The target is a bacterial protein annotated as polyketide cyclase / dehydrase and lipid transport.

Target sequence: MGPSSFVMGFDFRHSIEIQRPAAEVFDYVANPENNPAWQSGMRLCRWTSEPLRVGATYEQQAAFMGKTIETRFRVTRYEPGVRIDIESTQSTFPIQVTRSVEALGEGRCRVTAHVRGQPTGVLALMSGVVRRSIRKDYARLATTLQGQ

Starting binder: QTLPERAKRELEESSPLQFFMGLFAHVEPNLSEDTFNQLKAADEQYQKDLAAAAKSDDPDKKEDEAVDKFLNSVLEILLKNNPDDVEEFLDN

Predicted starting complex, target first:
Amino acid sequence: MGPSSFVMGFDFRHSIEIQRPAAEVFDYVANPENNPAWQSGMRLCRWTSEPLRVGATYEQQAAFMGKTIETRFRVTRYEPGVRIDIESTQSTFPIQVTRSVEALGEGRCRVTAHVRGQPTGVLALMSGVVRRSIRKDYARLATTLQGQ
Amino acid sequence: QTLPERAKRELEESSPLQFFMGLFAHVEPNLSEDTFNQLKAADEQYQKDLAAAAKSDDPDKKEDEAVDKFLNSVLEILLKNNPDDVEEFLDN
Repeated sequence: MGPSSFVMGFDFRHSIEIQRPAAEVFDYVANPENNPAWQSGMRLCRWTSEPLRVGATYEQQAAFMGKTIETRFRVTRYEPGVRIDIESTQSTFPIQVTRSVEALGEGRCRVTAHVRGQPTGVLALMSGVVRRSIRKDYARLATTLQGQ
Repeated sequence: QTLPERAKRELEESSPLQFFMGLFAHVEPNLSEDTFNQLKAADEQYQKDLAAAAKSDDPDKKEDEAVDKFLNSVLEILLKNNPDDVEEFLDN
């Protein structure tokens, strides 16, 4: 029995409050072409179909050691102003992300990330790195949007 | 510069998630059962460190330290047991 026989998944939720109207925040986070501005390591994210609807697709390019790593995603749910669900269609392991925004009144909102993945093999040991990355990226999102 | 120094520099200059996703994908076909068990032991220590972090005065800081310790342990295990694979990964 070799090391490649174990499988573990992860399922993380993280929320932050942003001092901006929910509709503006949703429009920003639901457009993956903005991801490079707030997600570490992202060089380019580009729609590859008609955007902002169920079935829309986009590609994502990360810079790593002078090379470009490409992943691809599809939108599986889209509720304008409220929620977008995306899933990987080409990636090292399956990933599903929900980004949702809830108005809190007085120009404030809460953004929630729900990130799930099903890595196999030794990649399953990366759950802590994923959780930390999500926390740090969303802190950067808040700084970016509130510093405008 | 030594292989460990190269690896640590690249980790510091890259997203840790992207770095280790790539590194694991590259080395996994060549992992022995013994190396895998060492990685599992590092993960078990990480889970203990996480539990301690949750009870600490500064849980976020302690969690960050636990993740860094874990990632350094993983890198050290792979450098010791699969140095040629790590070097090949860094060379592209």

Every structure and binding outcome described here is a computational prediction, not a measurement.

Problem: With the starting binder as the reference, what does p.Asp68Trp/p.Phe89Met do?

Solution: The variant is predicted to bind worse and is dropped. In binder helix 4, Asp68 forms a salt bridge with target Arg132, which the uncharged tryptophan only grazes. In helix 5, methionine keeps the phenylalanine's contacts with target Phe64 and Met65. Salt bridges to target Arg131 and Arg135 also vanish, so poorer charge pairing may be responsible, although binder Asp64 picks up Arg132.

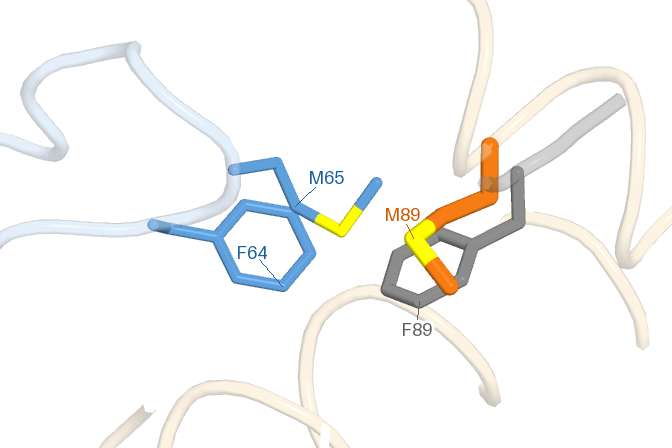
The p.Phe89Met edit is shown with the old side chain in gray, the new one in orange, and target Phe64 and Met65 in blue. These views use one predicted model apiece and draw its polar contacts as dashes; the discussion ignores those that don't recur across predictions.

Problem: How does p.Leu17Asn/p.Phe89Trp compare with the reference?

Solution: Computed binding goes down sharply. Binder Leu17, in helix 2, rests against target Val129 and Val130, whereas asparagine reaches only Val129. Binder Trp89 still meets target Phe64 and Met65. A polar amide among hydrophobic valines is a plausible cost, though the bulkier tryptophan could contribute.

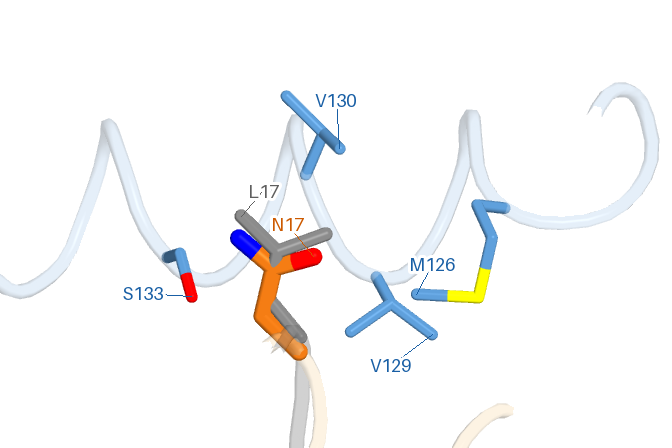
The p.Leu17Asn edit appears with target Met126, Val129, Val130 and Ser133.

Problem: What follows from p.Glu28Arg/p.Asn92Asp?

Solution: The pair is predicted to be neutral, and the reference stays. In binder helix 2, Glu28 lies against target Val122, while arginine merely brushes target Thr120 and Leu123. At the binder's C-terminus, aspartate loses the asparagine's hydrogen bond to the backbone of target Met65. Neither original contact seems essential.

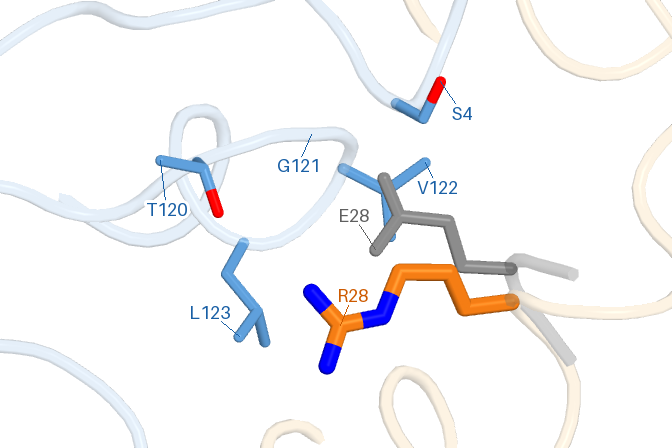
Target Thr120, Val122 and Leu123 are drawn around p.Glu28Arg.

Problem: How does p.Phe19Trp/p.Asp91Tyr fare?

Solution: By the model, this variant is less likely to bind. Either ring at binder position 19, in helix 2, touches target Phe64, and position 91, in helix 5, has no stable contact before or after. Elsewhere, the binder gains contacts with target Ala62 and Gly128, while its Leu17 leaves target Val129 and its Met21 leaves target Leu123. These trades do not clearly explain the result.

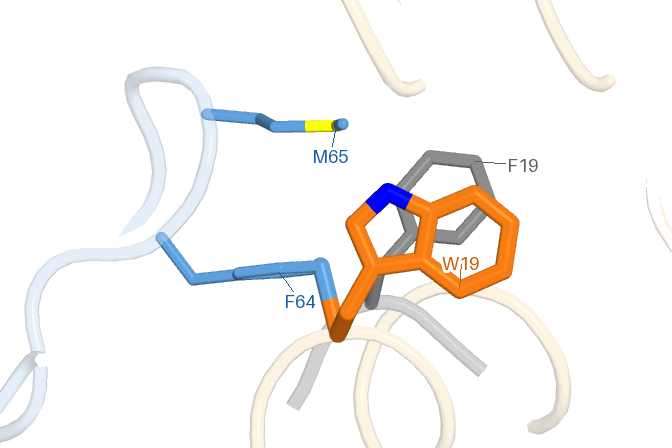
The p.Phe19Trp edit is seen beside target Phe64 and Met65.

Problem: What is the effect of p.Glu28Arg/p.Asp64Tyr?

Solution: It is computed to be unfavorable. Binder Asp64, in helix 4, forms salt bridges with target Arg135 and Lys136 and a backbone hydrogen bond with Arg132. Tyrosine gives these up, and binder Arg28 again loosens contact with target Val122. Since that arginine was tolerated in another pairing, losing an acid beside this basic patch is the likelier cause.

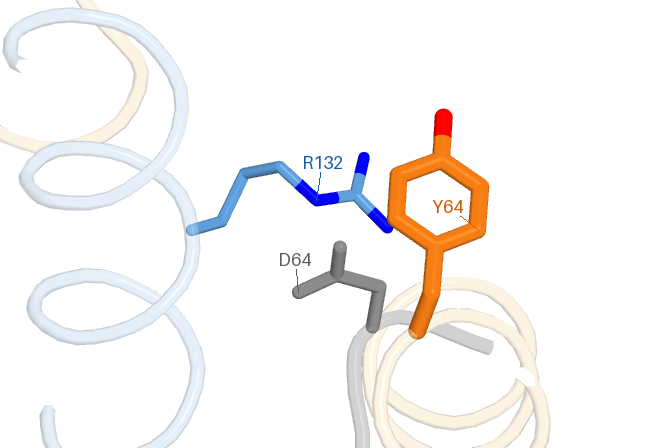
The p.Asp64Tyr edit is shown near target Arg132, with the old binder overlaid on the new pose.

Problem: What happens with p.Ser15Thr/p.Phe19Val?

Solution: Computed binding goes down. At binder loop position 15, serine and threonine alike only skim target Ser40. Valine at binder position 19 loses the ring's contact with target Phe64, probably because it is too short to reach.

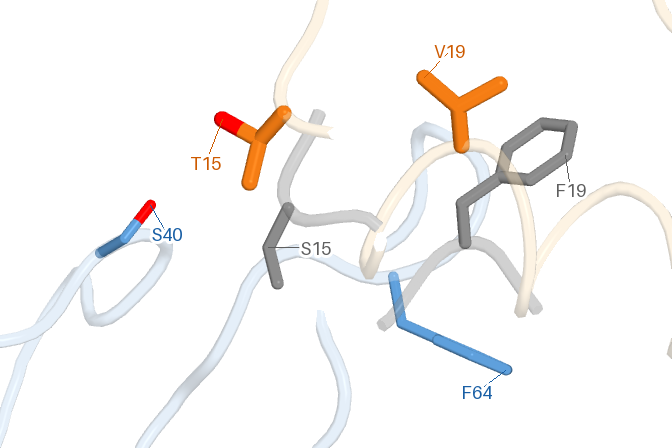
The p.Ser15Thr/p.Phe19Val edits appear with target Ser40 and Phe64.

Problem: Where does p.Phe19Met/p.Asp43Pro stand against the reference?

Solution: It is predicted to be strongly deleterious. In the reference, binder Phe19 touches target Phe64, and binder Asp43 touches target Leu125. The variant cannot be placed reliably on the target, so its contacts are unknown. Proline lacks a backbone amide hydrogen and may disrupt helix 3, but its effect cannot be separated from the methionine's.

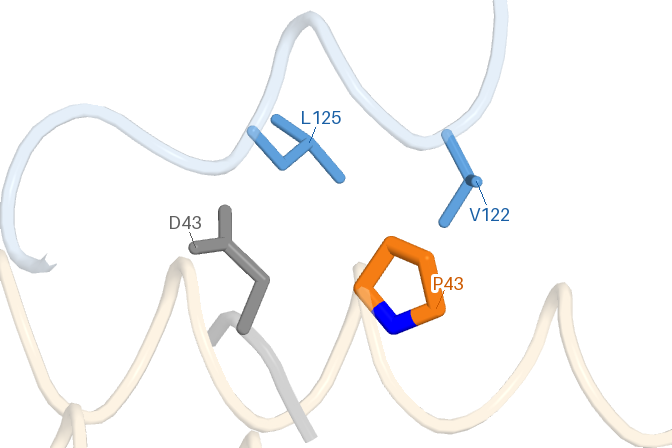
Target Val122 and Leu125 are drawn with p.Asp43Pro.

Problem: What does p.Ser14Ala/p.Phe24Thr do?

Solution: This variant is predicted to bind worse. Binder Phe24, in helix 2, spans target Val122, Leu123 and Met126, while the small, polar threonine retains only Val122. In the preceding loop, alanine loses the serine's contact with target Phe64. Thinner coverage of these hydrophobic surfaces may explain the decline.

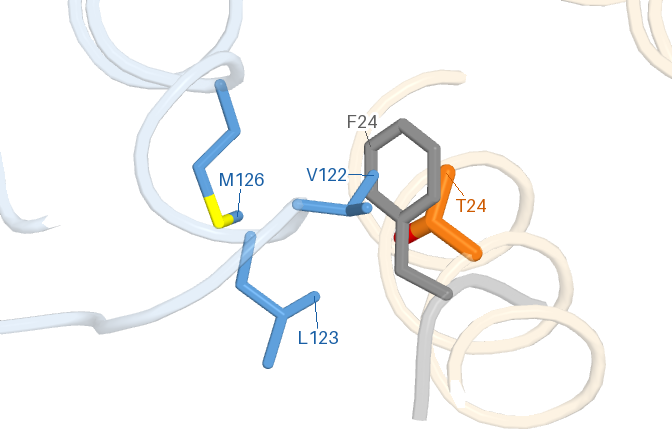
The p.Phe24Thr edit is shown with target Val122, Leu123 and Met126.

Problem: How does the design respond to p.Leu31Gly/p.Phe70Tyr?

Solution: It is much less likely to bind, by the model. Glycine removes a binder loop contact with target Val122, and binder Glu28 and Phe36 lose that valine too. In helix 4, tyrosine trades the phenylalanine's packing against target Leu125 for a hydrogen bond to its backbone and contact with target Gly128. A more flexible loop or the added hydroxyl may unsettle the fit around Val122.

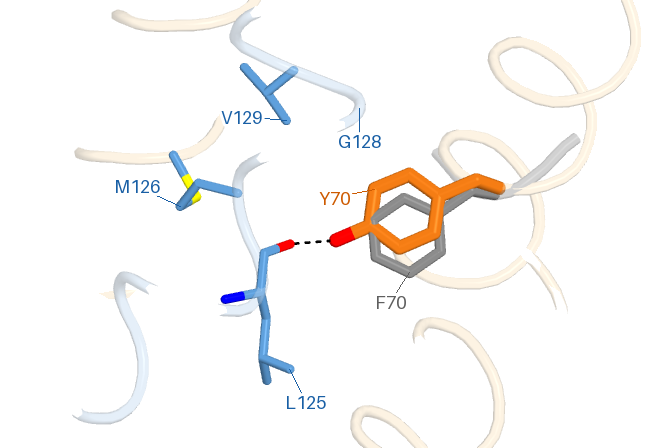
The p.Phe70Tyr edit appears with target Leu125, Met126, Gly128 and Val129, with the old binder superimposed on the new pose.

Problem: What comes of p.Leu17Phe/p.Val67Asn?

Solution: Computed binding is essentially unchanged, so neither edit is kept. Phenylalanine at binder position 17 leaves target Val129, keeps Val130, and adds Phe93, Met126 and a backbone hydrogen bond with Ser133. In helix 4, asparagine keeps the valine's contact with target Arg132 but loses Val129. Gains and losses may cancel.

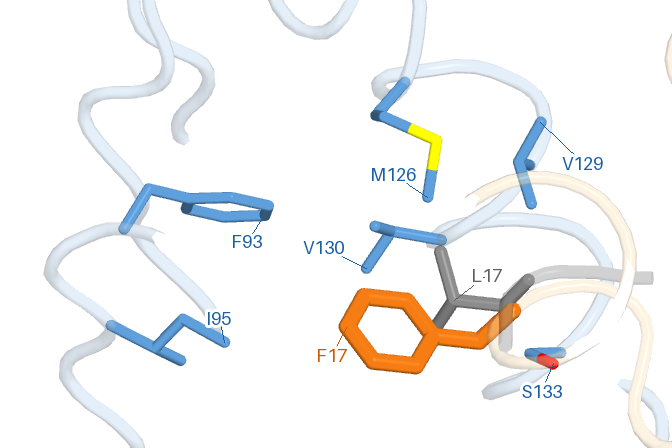
Target Phe93, Met126, Val129, Val130 and Ser133 are drawn around p.Leu17Phe.

Problem: How does p.Phe20Lys/p.Phe36Leu compare?

Solution: The pair is computed to be highly unfavorable. Lysine at binder position 20, in helix 2, still meets target Met126 but brings a charge to a nonpolar surface. In helix 3, binder Phe36 covers target Pro3, Phe6 and Val122, whereas leucine reaches only Phe6. Either change could be costly.

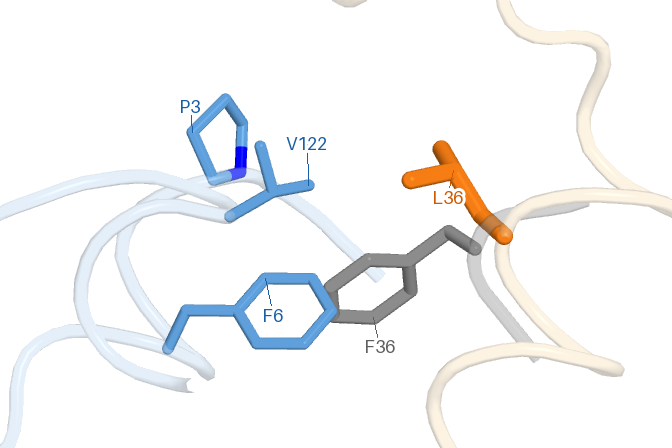
The p.Phe36Leu edit is seen with target Pro3, Phe6 and Val122.

Problem: What is the effect of p.Phe20Leu/p.Asp43Tyr?

Solution: The variant is predicted to bind far better and becomes the reference. Binder Leu20 keeps target Met126 and adds Val129. Where binder Asp43 met only target Leu125, tyrosine also reaches Met8, Ser127 and Gly128. Binder Met21 gains target Met126 as well. Leucine may fit more snugly, and removing a charge beside Leu125 may help, but neither edit is tested alone.

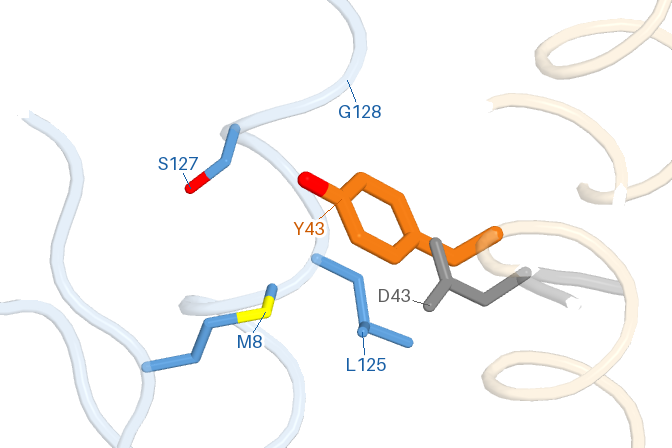
The p.Asp43Tyr edit appears with target Met8, Leu125, Ser127 and Gly128.

Problem: What does p.Ser15Asp/p.Phe24Leu do to this reference?

Solution: It is predicted to be deleterious. Binder Asp15 turns a glancing contact with target Ser40 into a hydrogen bond. Leucine at binder position 24 keeps target Val122 and Leu123 but loses Leu125, which the ring reaches in this reference. Contacts with target Arg131 and Arg135 also slip, and together these losses may outweigh the new bond.

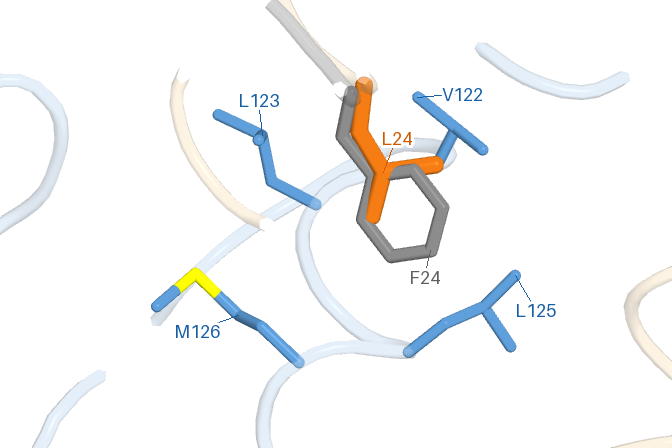
Target Val122, Leu123, Leu125 and Met126 are drawn with p.Phe24Leu.

Problem: How does p.Glu10Ala/p.Tyr46Glu fare?

Solution: Computed binding goes up, and both edits join the reference. Alanine in binder helix 1 largely gives up the glutamate's contact with target Met65. In helix 3, glutamate loses the tyrosine's packing and hydrogen bond at target Gly128. Meanwhile, binder Tyr43 gains a hydrogen bond to target Ser127, and binder Phe70 reaches target Val129. The edited residues' own contacts do not explain the gain; alanine may stabilize its helix, or glutamate may suit the target's nearby positive charges.

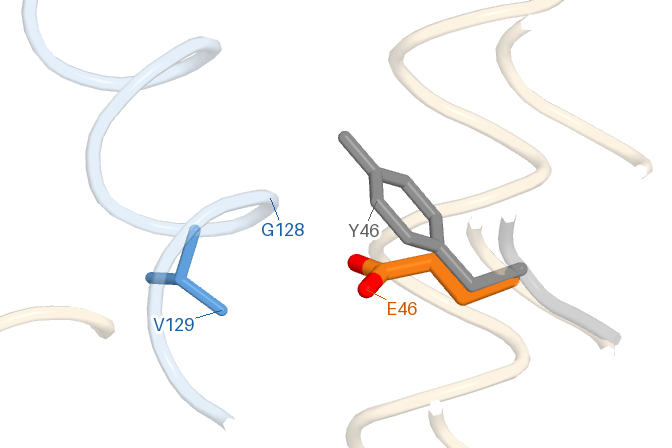
The p.Tyr46Glu edit is shown beside target Gly128 and Val129.

Problem: What follows from p.Glu33Asn/p.Asp60Thr?

Solution: The variant is predicted to bind about equally well and is not adopted. Binder position 33, in helix 3, hardly reaches the target's N-terminus in either form. In helix 4, threonine stays against target Arg135 without the aspartate's salt bridge or backbone hydrogen bond. Binder Glu63 and Asp64 also pair with that arginine and may compensate.

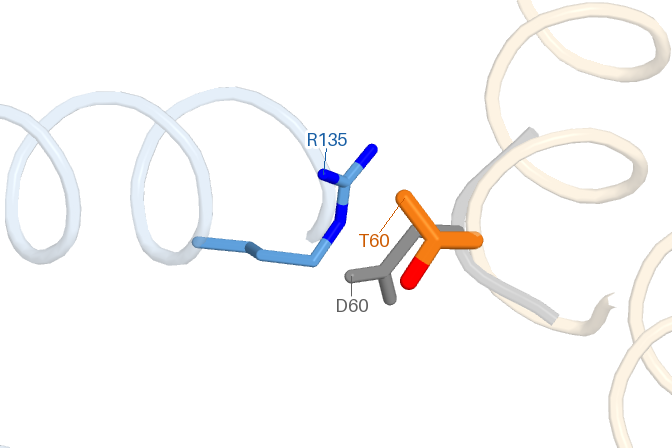
The p.Asp60Thr edit appears next to target Arg135.

Problem: What happens with p.Phe19Tyr/p.Tyr43Asn?

Solution: Computed binding holds roughly steady, leaving the reference in place. The ring at binder position 19 shifts from target Met65 to Phe64. Binder Asn43 loses target Met8 and Ser127 but stays against Leu125 and hydrogen-bonds to its backbone. This suggests that position 43 can do without a large ring.

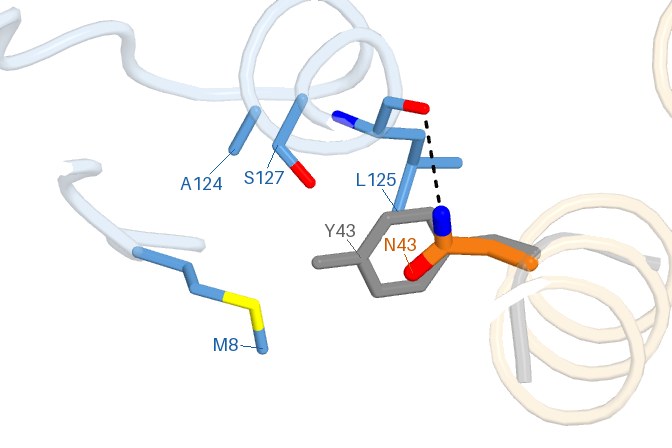
Target Met8, Ala124, Leu125 and Ser127 are drawn around p.Tyr43Asn.

Problem: How does p.Gln18Val/p.Phe24Arg compare with the reference?

Solution: The edits are predicted to be neutral together and are not kept. In binder helix 2, valine touches target Ala62 and Phe64 just as glutamine does. Binder Arg24 retains target Val122 and Leu123 but loses Met126. Its long aliphatic stem may partly replace the ring, and new contacts from binder Phe36 to target Gly121 and Leu125 may help.

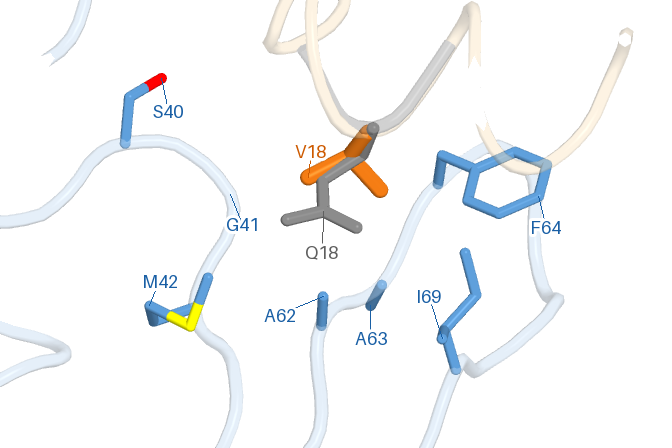
The p.Gln18Val edit is seen with target residues including Ser40, Met42, Ala62 and Phe64.

Problem: What does p.Pro16Met/p.Phe24Tyr do?

Solution: By the model, this variant is about as likely to bind, and the reference stands. Methionine in binder helix 2 leans on target Arg132, which proline only grazes. That arginine switches its salt bridge from binder Asp68 to Asp64. Binder Tyr24 keeps target Val122 and Leu123 and exchanges Met126 for Leu125, bonding to its backbone, so the ring appears to keep its role.

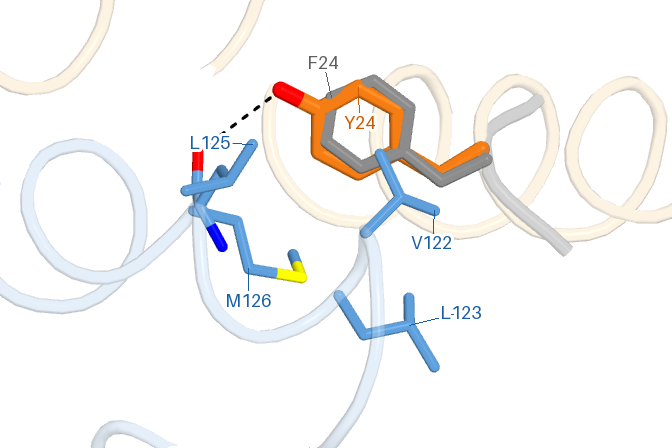
The p.Phe24Tyr edit is shown with target Val122, Leu123, Leu125 and Met126.

The best design overall carries p.Glu10Ala/p.Phe20Leu/p.Asp43Tyr/p.Tyr46Glu. It is predicted to bind far better than the starting binder, with a confidently modelled interface.

Final binder: QTLPERAKRALEESSPLQFLMGLFAHVEPNLSEDTFNQLKAAYEQEQKDLAAAAKSDDPDKKEDEAVDKFLNSVLEILLKNNPDDVEEFLDN

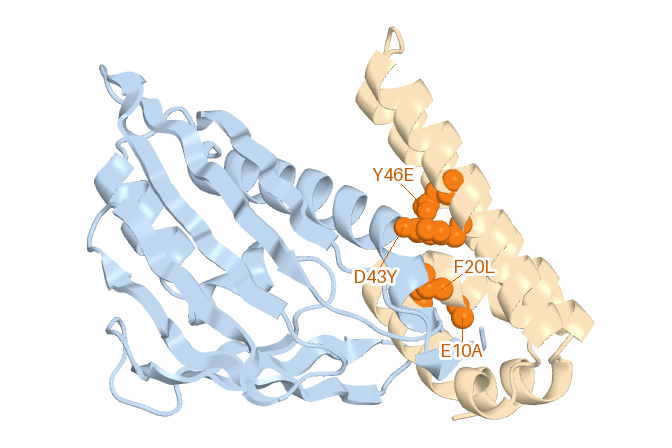
The whole final complex shows the target in pale blue and the binder in pale orange, with side chains that differ from the start as orange spheres.

The predictions favor a binder that covers the target's hydrophobic stretch from Val122 to Val130, meets its Phe64 and Met65, and offers acids to its Arg131, Arg132, Arg135 and Lys136. Because the edits come in pairs, preferences at single positions are inferences.

On the binder, that means hydrophobic side chains at Leu17 (or phenylalanine), Leu20, Leu31, Phe36, Phe70 and Phe89. Phenylalanine or tyrosine suits positions 19 and 24, with arginine also tolerated at 24. Position 43 favors an uncharged hydrogen-bonding residue, either tyrosine or asparagine, and Ala10 with Glu46 is favored as a pair. Among the helix 4 acids, Asp64 appears to matter more than Asp60.

The predictions argue against asparagine at binder position 17, lysine at 20, proline within helix 3, tyrosine at 70, smaller side chains at 19, 24, 31 or 36, and aromatic replacements for Asp64 or Asp68. Extra bulk is no sure remedy, since the variants with tryptophan at 19 or 89 are also predicted to bind worse.